# Tracing substitutions in a nanobody against a DUF3240 protein

The target is a DUF3240 domain-containing protein from Methylovorus.

Target sequence: MQESTTTMAVLQVSVQPEHEEQMVDYLIQTLPGVRFSSQMISLHGQPEGGLSLREQVLGTTRRCLFSVQAEAADLQALAAGLGQGALSFPVEYRVLPLLLAGQYTPATQRD

Starting nanobody, numbered sequentially along the chain: QVQLQESGGGLVQAGGSLRLSCAASGTDFIIFRMGWYRQAPGKEREFVATITKNGFTLYADSVKGRFTISRDNAKNTVYLQMNSLKPEDTAVYYCAVKAYSRSRGGRTYQYWGQGTQVTVSS

This is the structural model for those sequences.
């Protein structure tokens, strides 16, 4: 069934904070059972959509950054949807290959 | 547990067209992505096209503009319309399906069809 050439990757995608819930919905709908994390970040430089007065002075903006680990082919298809306008707001995204990923669970903490 | 039934391959002259079909059936699975790969003699299997259940597509550069992938979610069937066929398109074409099973530990699985031969003569 599964071939030895399965490659894992990470999708990183950022959105304006007001769009967080729509991004969550897209991820869940596109990749059933997916696990991901999100974090608030400060983006420096020229963002799409302009800057607030405070952001213009500081040169930063706030974004919600999602990190999704899955098979590379699944993430590439998900990213294709983003590039084809699956969401009605600007997104910035990248898919990064994984050289190594692991998980350790001590036996005394497993269910 | 996902069964795939492919059809539509054959022999065609260069510049011609073929349409491949692949119907997926099974229980306890959500099919969230369907697509096509191909393997020419002496070469590794290569990606051709994929389509999500929401209809978003991704194509290999070598087929973009000539091939169109589509799906019928009600029938769990994926289609590949192949136009402007070239001898380099000669290969066994495999249907590929990504499925999620809640009842099997919440895991994703990849299923492959048996393959259908496409031969493009010059």
């Amino acid at each position: 069934m599964q071939e030895s050439t399965t490659t894992m990757a990470v999708l990183q995608v950022s959105v304006q904070p007001e769009h967080e819930e729509q991004m969550v919905d897209y991820l869940i709908q596109t990749l059933p059972g997916v696990r991901f994390s999100s974090q608030m970040i400060s983006l420096h430089g020229q963002p799409e959509g302009g800057l607030s007065l405070r952001e213009q002075v500081l040169g930063t903006t706030r974004r919600c950054l999602f990190s999704v680990q899955a098979e590379a082919a699944d993430l590439q298809a998900l990213a294709a949807g983003l590039g084809q306008g699956a969401l009605s707001f600007p997104v910035e995204y990248r898919v990064l290959p994984l050289l190594l990923a692991g998980q350790y669970t001590p036996a005394t903490q497993r269910d | 547990q996902v069964q795939l039934q492919e059809s539509g391959g054959g022999l065609v002259q260069a510049g011609g067209s073929l349409r491949l079909s692949c119907a997926a059936s099974g229980t306890d699975f959500i099919i969230f992505r369907m697509g096509w790969y191909r393997q020419a003699p002496g070469k590794e299997r290569e990606f051709v096209a994929t389509i999500t259940k929401n209809g978003f597509t991704l194509y290999a550069d070598s087929v973009k503009g000539r091939f169109t992938i589509s799906r019928d979610n009600a029938k769990n069937t994926v289609y590949l319309q192949m136009n402007s066929l070239k001898p380099e398109d000669t290969a066994v074409y495999y249907c590929a399906v990504k499925a999620y099973s809640r009842s099997r530990g919440g895991r994703t699985y990849q299923y492959w069809g048996q393959g259908t031969q496409v031969t493009v003569s010059s």

All structures and binding effects described here are predicted by computation, not measured.

## Round 1: Position 56

Tyrosine in place of the nanobody's Phe56, in CDR2, scores below the starting design. Both rings rest against target Gly81, Gln84 and Ala86, so the contacts do not explain the drop, though the added hydroxyl may be costly to shield from water. The starting design remains the current lead.

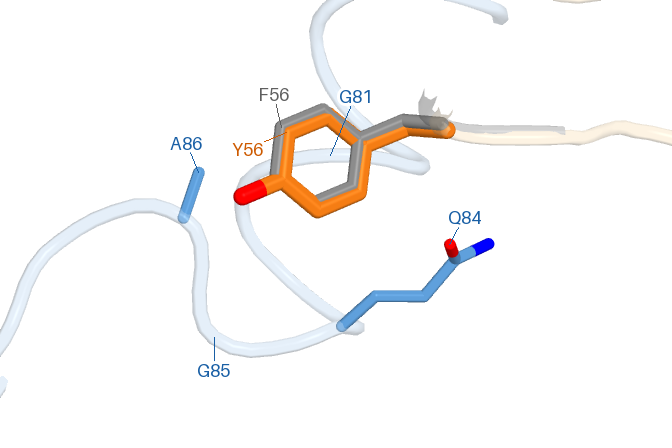
Tyrosine (orange) in place of Phe56 (gray), with target Gly81, Gln84, Gly85 and Ala86 (blue). These views use one predicted model apiece and draw its polar contacts as dashes; the discussion ignores those that don't recur across predictions.

## Round 2: Position 98

Asparagine in place of Lys98, in CDR3, is predicted to destabilize the complex severely. The lysine forms salt bridges with target Glu71 and Asp74, whereas the variant cannot be placed reliably on the target. A short, neutral amide probably lacks both the reach and the charge this acidic patch calls for. Lys98 stays.

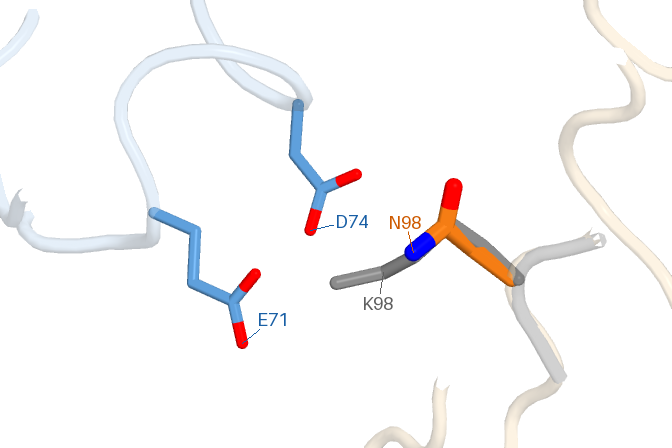
Asparagine in place of Lys98, overlaid on the earlier design's pose, with target Glu71 and Asp74.

## Round 3: Position 52

With isoleucine in place of Thr52, in CDR2, the design underperforms badly in silico. Threonine sits against target Ala77, and no dependable binding geometry emerges after the substitution. Both side chains branch at the beta carbon, so the extra bulk or the missing hydroxyl is the likelier problem. Thr52 is kept.

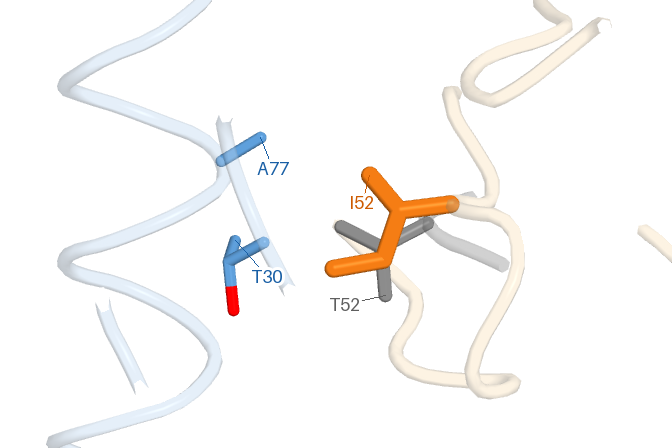
Isoleucine in place of Thr52, with target Thr30 and Ala77.

## Round 4: Position 100

Serine in place of Tyr100, in CDR3, scores far below the current lead and is dropped. The tyrosine lies against Pro32 and Gly33 in a target loop, while the serine variant has no convincing docked arrangement. Proline and glycine offer good surfaces for an aromatic ring, and serine is probably too small to cover them.

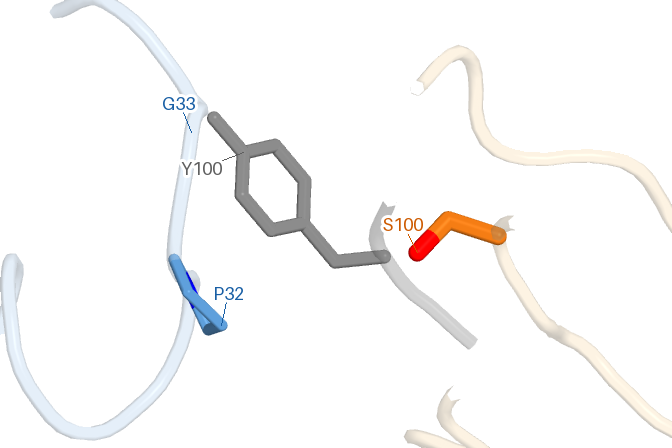
Serine in place of Tyr100, with target Pro32 and Gly33.

## Round 5: Position 100

Isoleucine in place of Tyr100 is predicted to be strongly deleterious. Without the ring over target Pro32 and Gly33, the nanobody's placement again becomes uncertain. Hydrophobicity alone seems insufficient, perhaps because a branched side chain cannot present a flat face. The current lead stands.

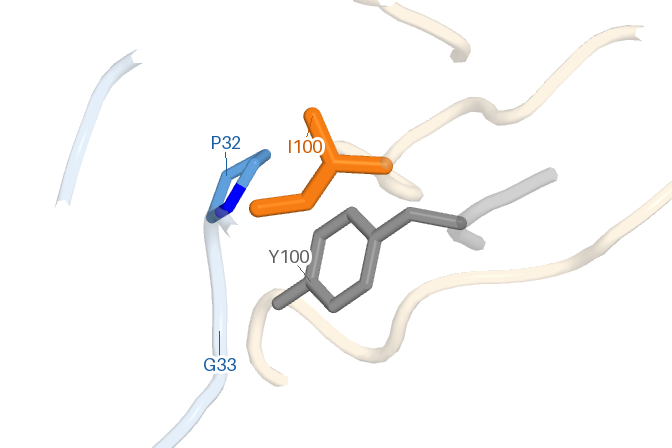
Isoleucine in place of Tyr100, beside target Pro32 and Gly33.

## Round 6: Position 100

Asparagine in place of Tyr100 underperforms by a wide margin in silico. The tyrosine's contact with target Pro32 and Gly33 gives way to a complex too uncertain to interpret. A small polar amide, although planar, apparently cannot stand in for the ring, and Tyr100 remains.

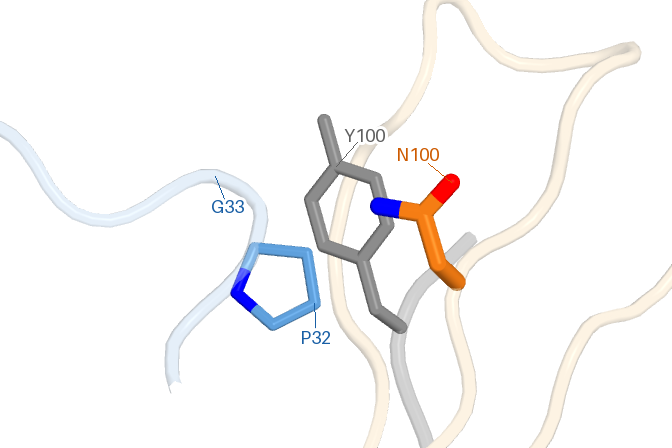
Asparagine in place of Tyr100, with target Pro32 and Gly33.

## Round 7: Position 98

Arginine in place of Lys98 is predicted to stabilize the complex. Lysine pairs with target Glu71 and Asp74, while arginine pairs only with Asp74, so a tally of salt bridges would not anticipate the gain. Its broad guanidinium group may meet that carboxylate with better geometry. Taken with round 2, this suggests a need for a long, positive side chain. The Arg98 design becomes the current lead.

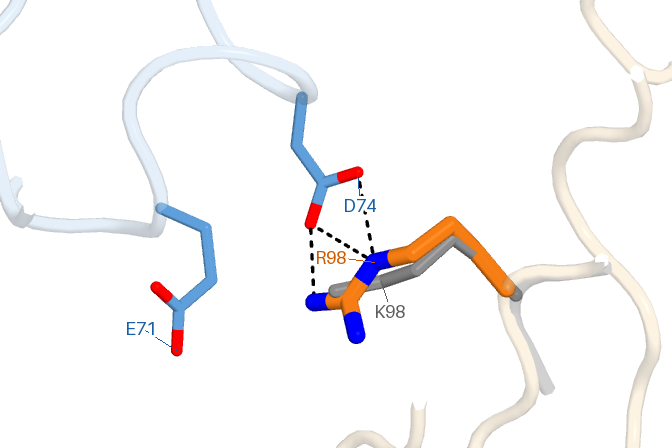
Arginine in place of Lys98, with target Glu71 and Asp74.

## Round 8: Position 100

Phenylalanine in place of Tyr100 is predicted to be neutral. It covers target Pro32 and Gly33 just as tyrosine does. Set beside the serine, isoleucine and asparagine results, this implies that the aromatic ring matters and its hydroxyl adds little. The current lead keeps Tyr100.

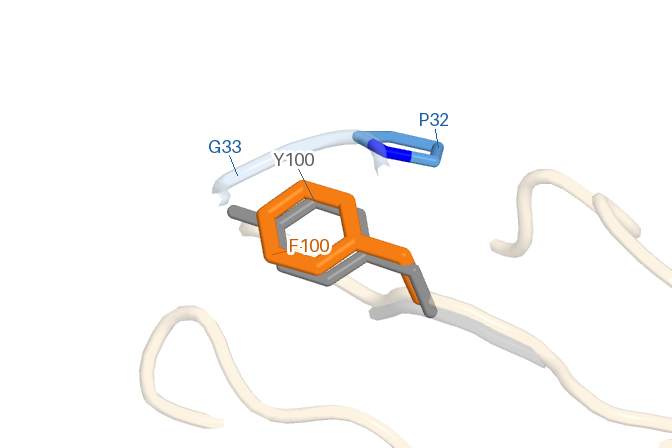
Phenylalanine in place of Tyr100, beside target Pro32 and Gly33.

## Round 9: Position 57

Arginine in place of Thr57, in CDR2, scores far below the current lead. The backbone hydrogen bond from this position to target Gln84 survives. The nanobody even gains a hydrogen bond from Asn54 to target Thr30 and a salt bridge from Arg98 to target Glu71. These contacts leave the loss unexplained, though arginine's bulk or charge may be unwelcome here. Thr57 stays.

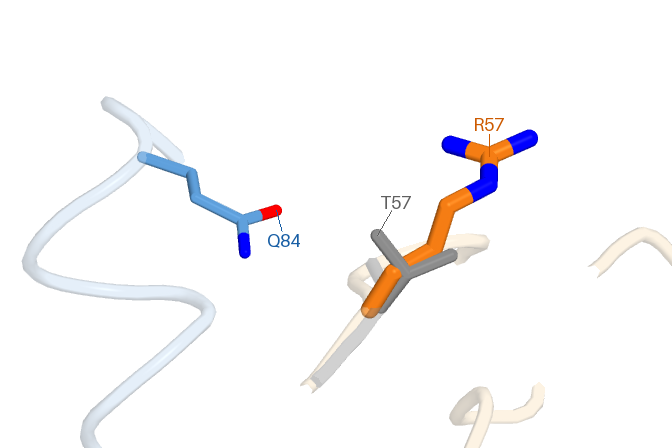
Arginine in place of Thr57, with target Gln84.

## Round 10: Position 32

Asparagine in place of the nanobody's Phe32, in CDR1, is predicted to destabilize the complex greatly. The phenyl ring nestles against target Leu31, Pro32 and Asp74, and the variant finds no well-defined position. A small polar group probably cannot replace that broad nonpolar surface, so Phe32 is retained.

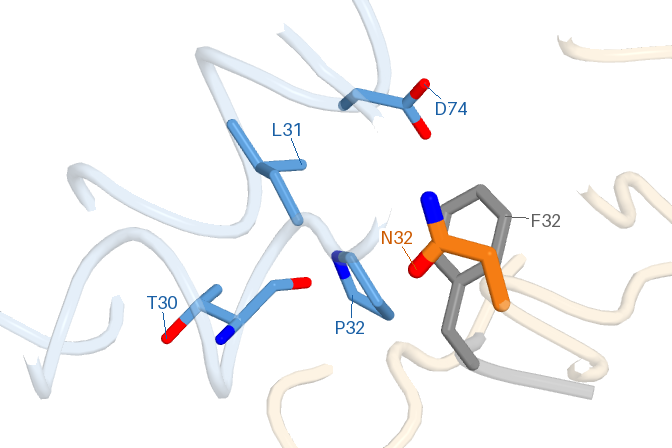
Asparagine in place of Phe32, with target Thr30, Leu31, Pro32 and Asp74.

## Round 11: Position 111

With phenylalanine in place of Tyr111, in CDR3, the design scores about level with the current lead. Tyrosine only grazes target Gln2, and phenylalanine makes no lasting contact with the target. The hydroxyl appears dispensable, but the substitution is not carried forward.

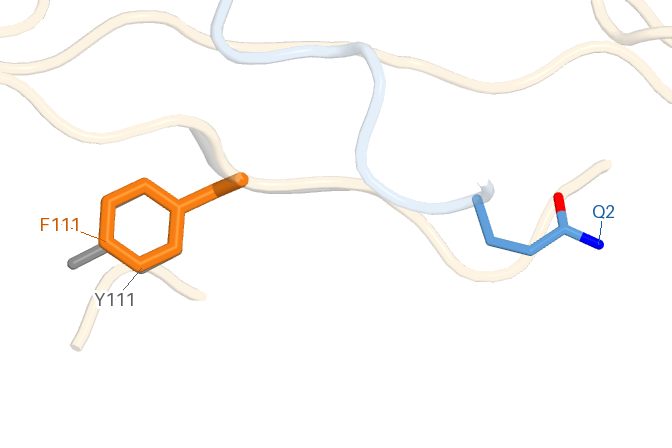
Phenylalanine in place of Tyr111, with target Gln2.

## Round 12: Position 56

Leucine in place of Phe56 is predicted to be highly deleterious. Phenylalanine spans target Gly81, Gln84 and Ala86, around the end of a helix, whereas the leucine variant yields no trustworthy complex. Glycine leaves a helix surface exposed, and a flat ring may cover it better than a smaller, branched group. Phe56 remains.

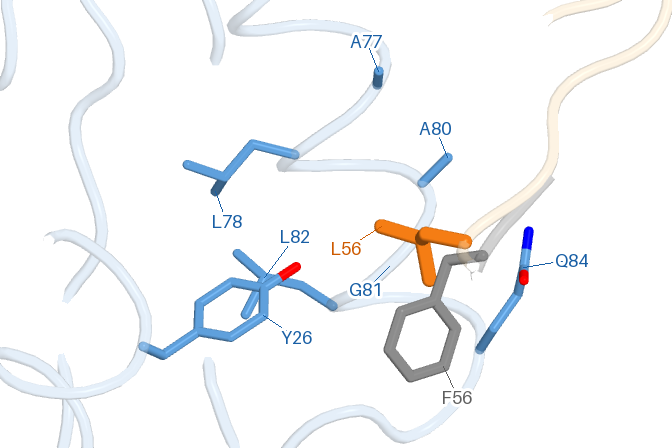
Leucine in place of Phe56, overlaid on the earlier design's pose, with target residues including Tyr26, Gly81 and Gln84.

## Round 13: Position 53

Isoleucine in place of Lys53, in CDR2, outperforms the current lead in silico. The lysine, which hydrogen-bonds to the backbone of target Gln29 in the starting design, has no persistent partner by this stage. Isoleucine itself only brushes target Gln29 and Thr30.

Its neighbours change more: the nanobody's Thr52 now touches target Thr30, and its Asn54 rests against target Gln29 and hydrogen-bonds to Thr30. Exchanging a flexible, charged side chain for a stiffer one may help CDR2 settle against this helix. The design with Ile53 and Arg98 becomes the current lead.

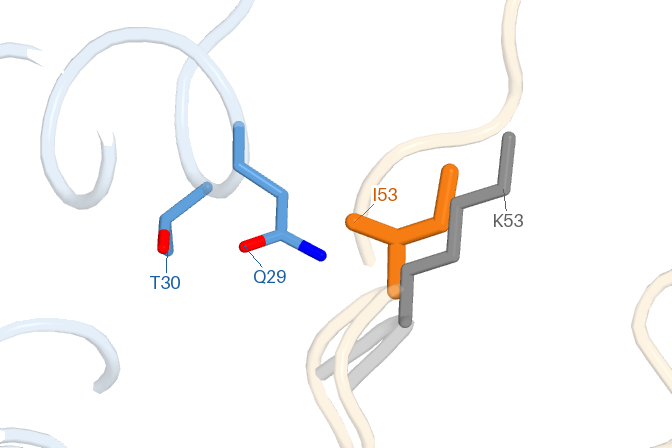
Isoleucine in place of Lys53, with target Gln29 and Thr30.

## Round 14: Position 57

Glycine in place of Thr57 is predicted to be neutral. The hydrogen bond to target Gln84 persists, as it uses the nanobody's backbone. Elsewhere, Asn54 gains a hydrogen bond to target Gln29, while Phe56 loses contact with target Tyr26 and framework Trp112 with target Glu3. The threonine side chain seems unnecessary, although round 9 shows that not every replacement is tolerated. The current lead keeps Thr57.

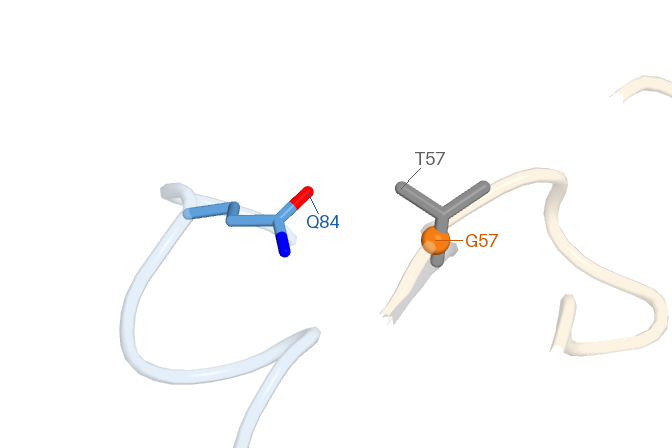
Glycine in place of Thr57, with target Gln84.

## Round 15: Position 56

Leucine in place of Phe56, now alongside Ile53, scores below the current lead and is set aside. Here phenylalanine reaches target Tyr26 as well as Gly81, Gln84 and Ala86, and leucine holds only Tyr26 and Gly81. The nanobody's Thr52 also parts from target Ala77, and its Trp112 from target Glu3. The penalty is milder than in round 12, perhaps because the added CDR2 contacts hold the loop in place, but leucine still seems too small.

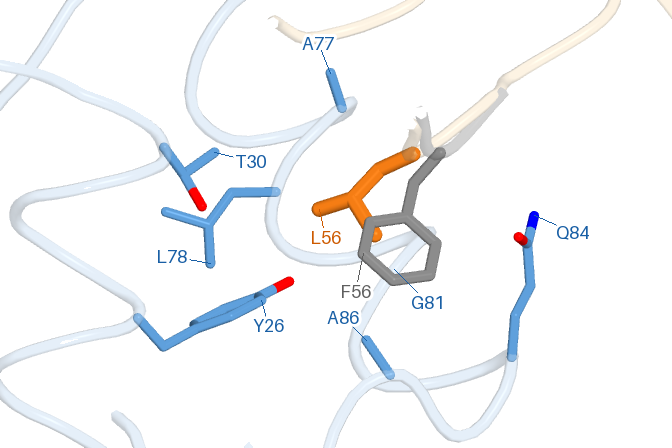
Leucine in place of Phe56, with target residues including Tyr26, Gly81, Gln84 and Ala86.

## Round 16: Position 33

Tyrosine in place of the nanobody's Arg33, in CDR1, underperforms heavily in silico. Arginine lies along target Ala73 and Asp74 and forms a salt bridge with the latter. Tyrosine instead touches target Thr30, Leu31, Asp74 and Ala77, and hydrogen-bonds to the backbone of Asp74 and Leu78.

Meanwhile, Arg98 gains a salt bridge to target Glu71, but the nanobody's Thr52, Asn54 and Phe56 lose their packing against target Thr30, Gln29 and Tyr26, respectively. The new contacts apparently cannot repay the lost charge pair and the disturbance to CDR2. Arg33 stays.

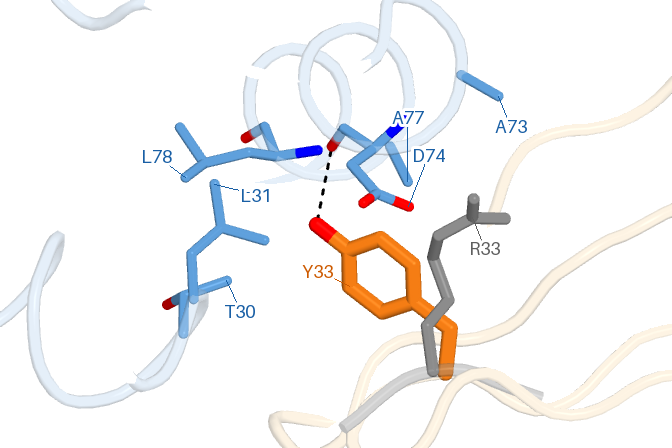
Tyrosine in place of Arg33, with target Thr30, Leu31, Ala73, Asp74, Ala77 and Leu78.

## Round 17: Position 33

Lysine in place of Arg33 is predicted to destabilize the complex sharply. Where arginine engages target Ala73 and Asp74, lysine leaves the binding mode unresolved. Positive charge alone thus seems inadequate, and the site may depend on arginine's reach and its flat, hydrogen-bonding tip. The current lead is unchanged.

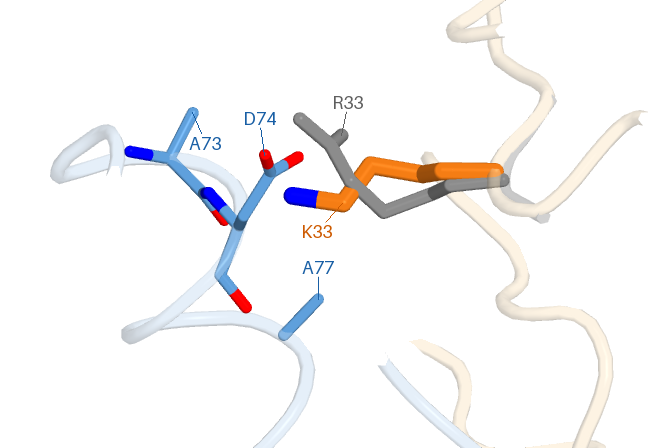
Lysine in place of Arg33, overlaid on the earlier design's pose, with target Ala73, Asp74 and Ala77.

## Round 18: Position 111

Asparagine in place of Tyr111 is predicted to be deleterious. In the current lead the tyrosine leans on target Gln2, whereas asparagine has no regular target partner. The nanobody's Asn54 gains a hydrogen bond to target Gln29, but its Thr52 and Phe56 lose touch with target Thr30 and Tyr26, respectively. Since phenylalanine is tolerated in round 11 without a lasting contact, the ring may mainly support the nanobody's own shape. Tyr111 is kept.

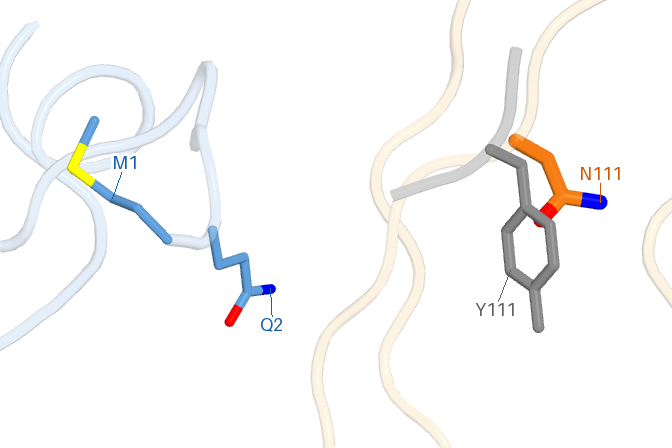
Asparagine in place of Tyr111, with target Met1 and Gln2.

## Round 19: Position 32

Methionine in place of the nanobody's Phe32 scores far below the current lead and is not adopted. The ring's fit against target Leu31, Pro32 and Asp74 gives way to an uncertain placement of the nanobody. With both polar asparagine and flexible, nonpolar methionine faring poorly, the site probably needs a rigid aromatic shape.

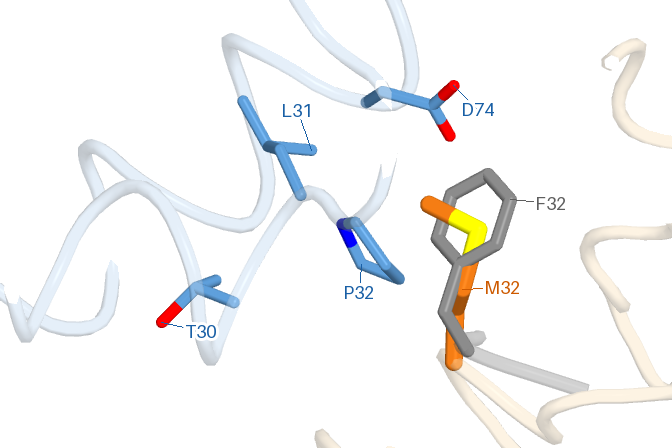
Methionine in place of Phe32, with target Thr30, Leu31, Pro32 and Asp74.

## What this target wants from a binder

The best design overall carries isoleucine in place of Lys53 and arginine in place of Lys98. It scores far above the starting design, and its interface is predicted with confidence.

Final nanobody: QVQLQESGGGLVQAGGSLRLSCAASGTDFIIFRMGWYRQAPGKEREFVATITINGFTLYADSVKGRFTISRDNAKNTVYLQMNSLKPEDTAVYYCAVRAYSRSRGGRTYQYWGQGTQVTVSS

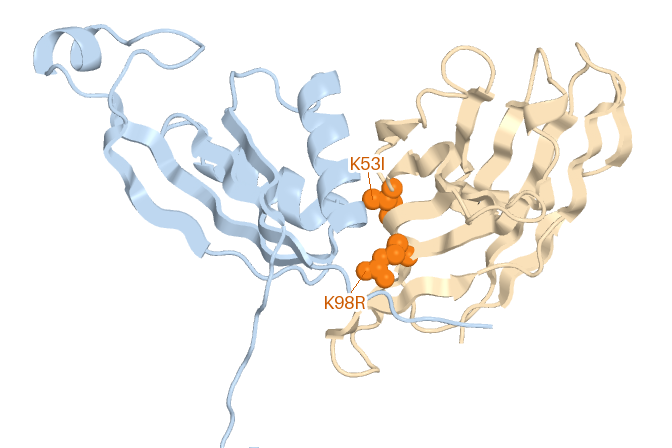
The final complex, with the target in pale blue, the nanobody in pale orange and the side chains that differ from the start as orange spheres.

The predictions favor arginine at nanobody positions 33 and 98, both paired with target Asp74. They also favor aromatic rings at three sites: Phe32 against target Leu31, Pro32 and Asp74; tyrosine or phenylalanine at position 100 over target Pro32 and Gly33; and Phe56 across target Tyr26, Gly81, Gln84 and Ala86.

Around these anchors, they prefer compact Thr52 beside target Thr30 and Ala77, isoleucine over lysine at position 53, and a ring at position 111. Position 57 reaches target Gln84 through its backbone and accepts threonine or glycine. The nanobody's Ile30, Asn54, Leu58 and Trp112 also touch the target, but their preferences are untested.

The predictions disfavor nonaromatic replacements for any of these rings, tyrosine at position 56, isoleucine at 52, arginine at 57, asparagine at 98, and lysine or tyrosine at 33. Shape appears to matter here as much as charge or hydrophobicity, and extra contacts alone do not signal stronger predicted binding.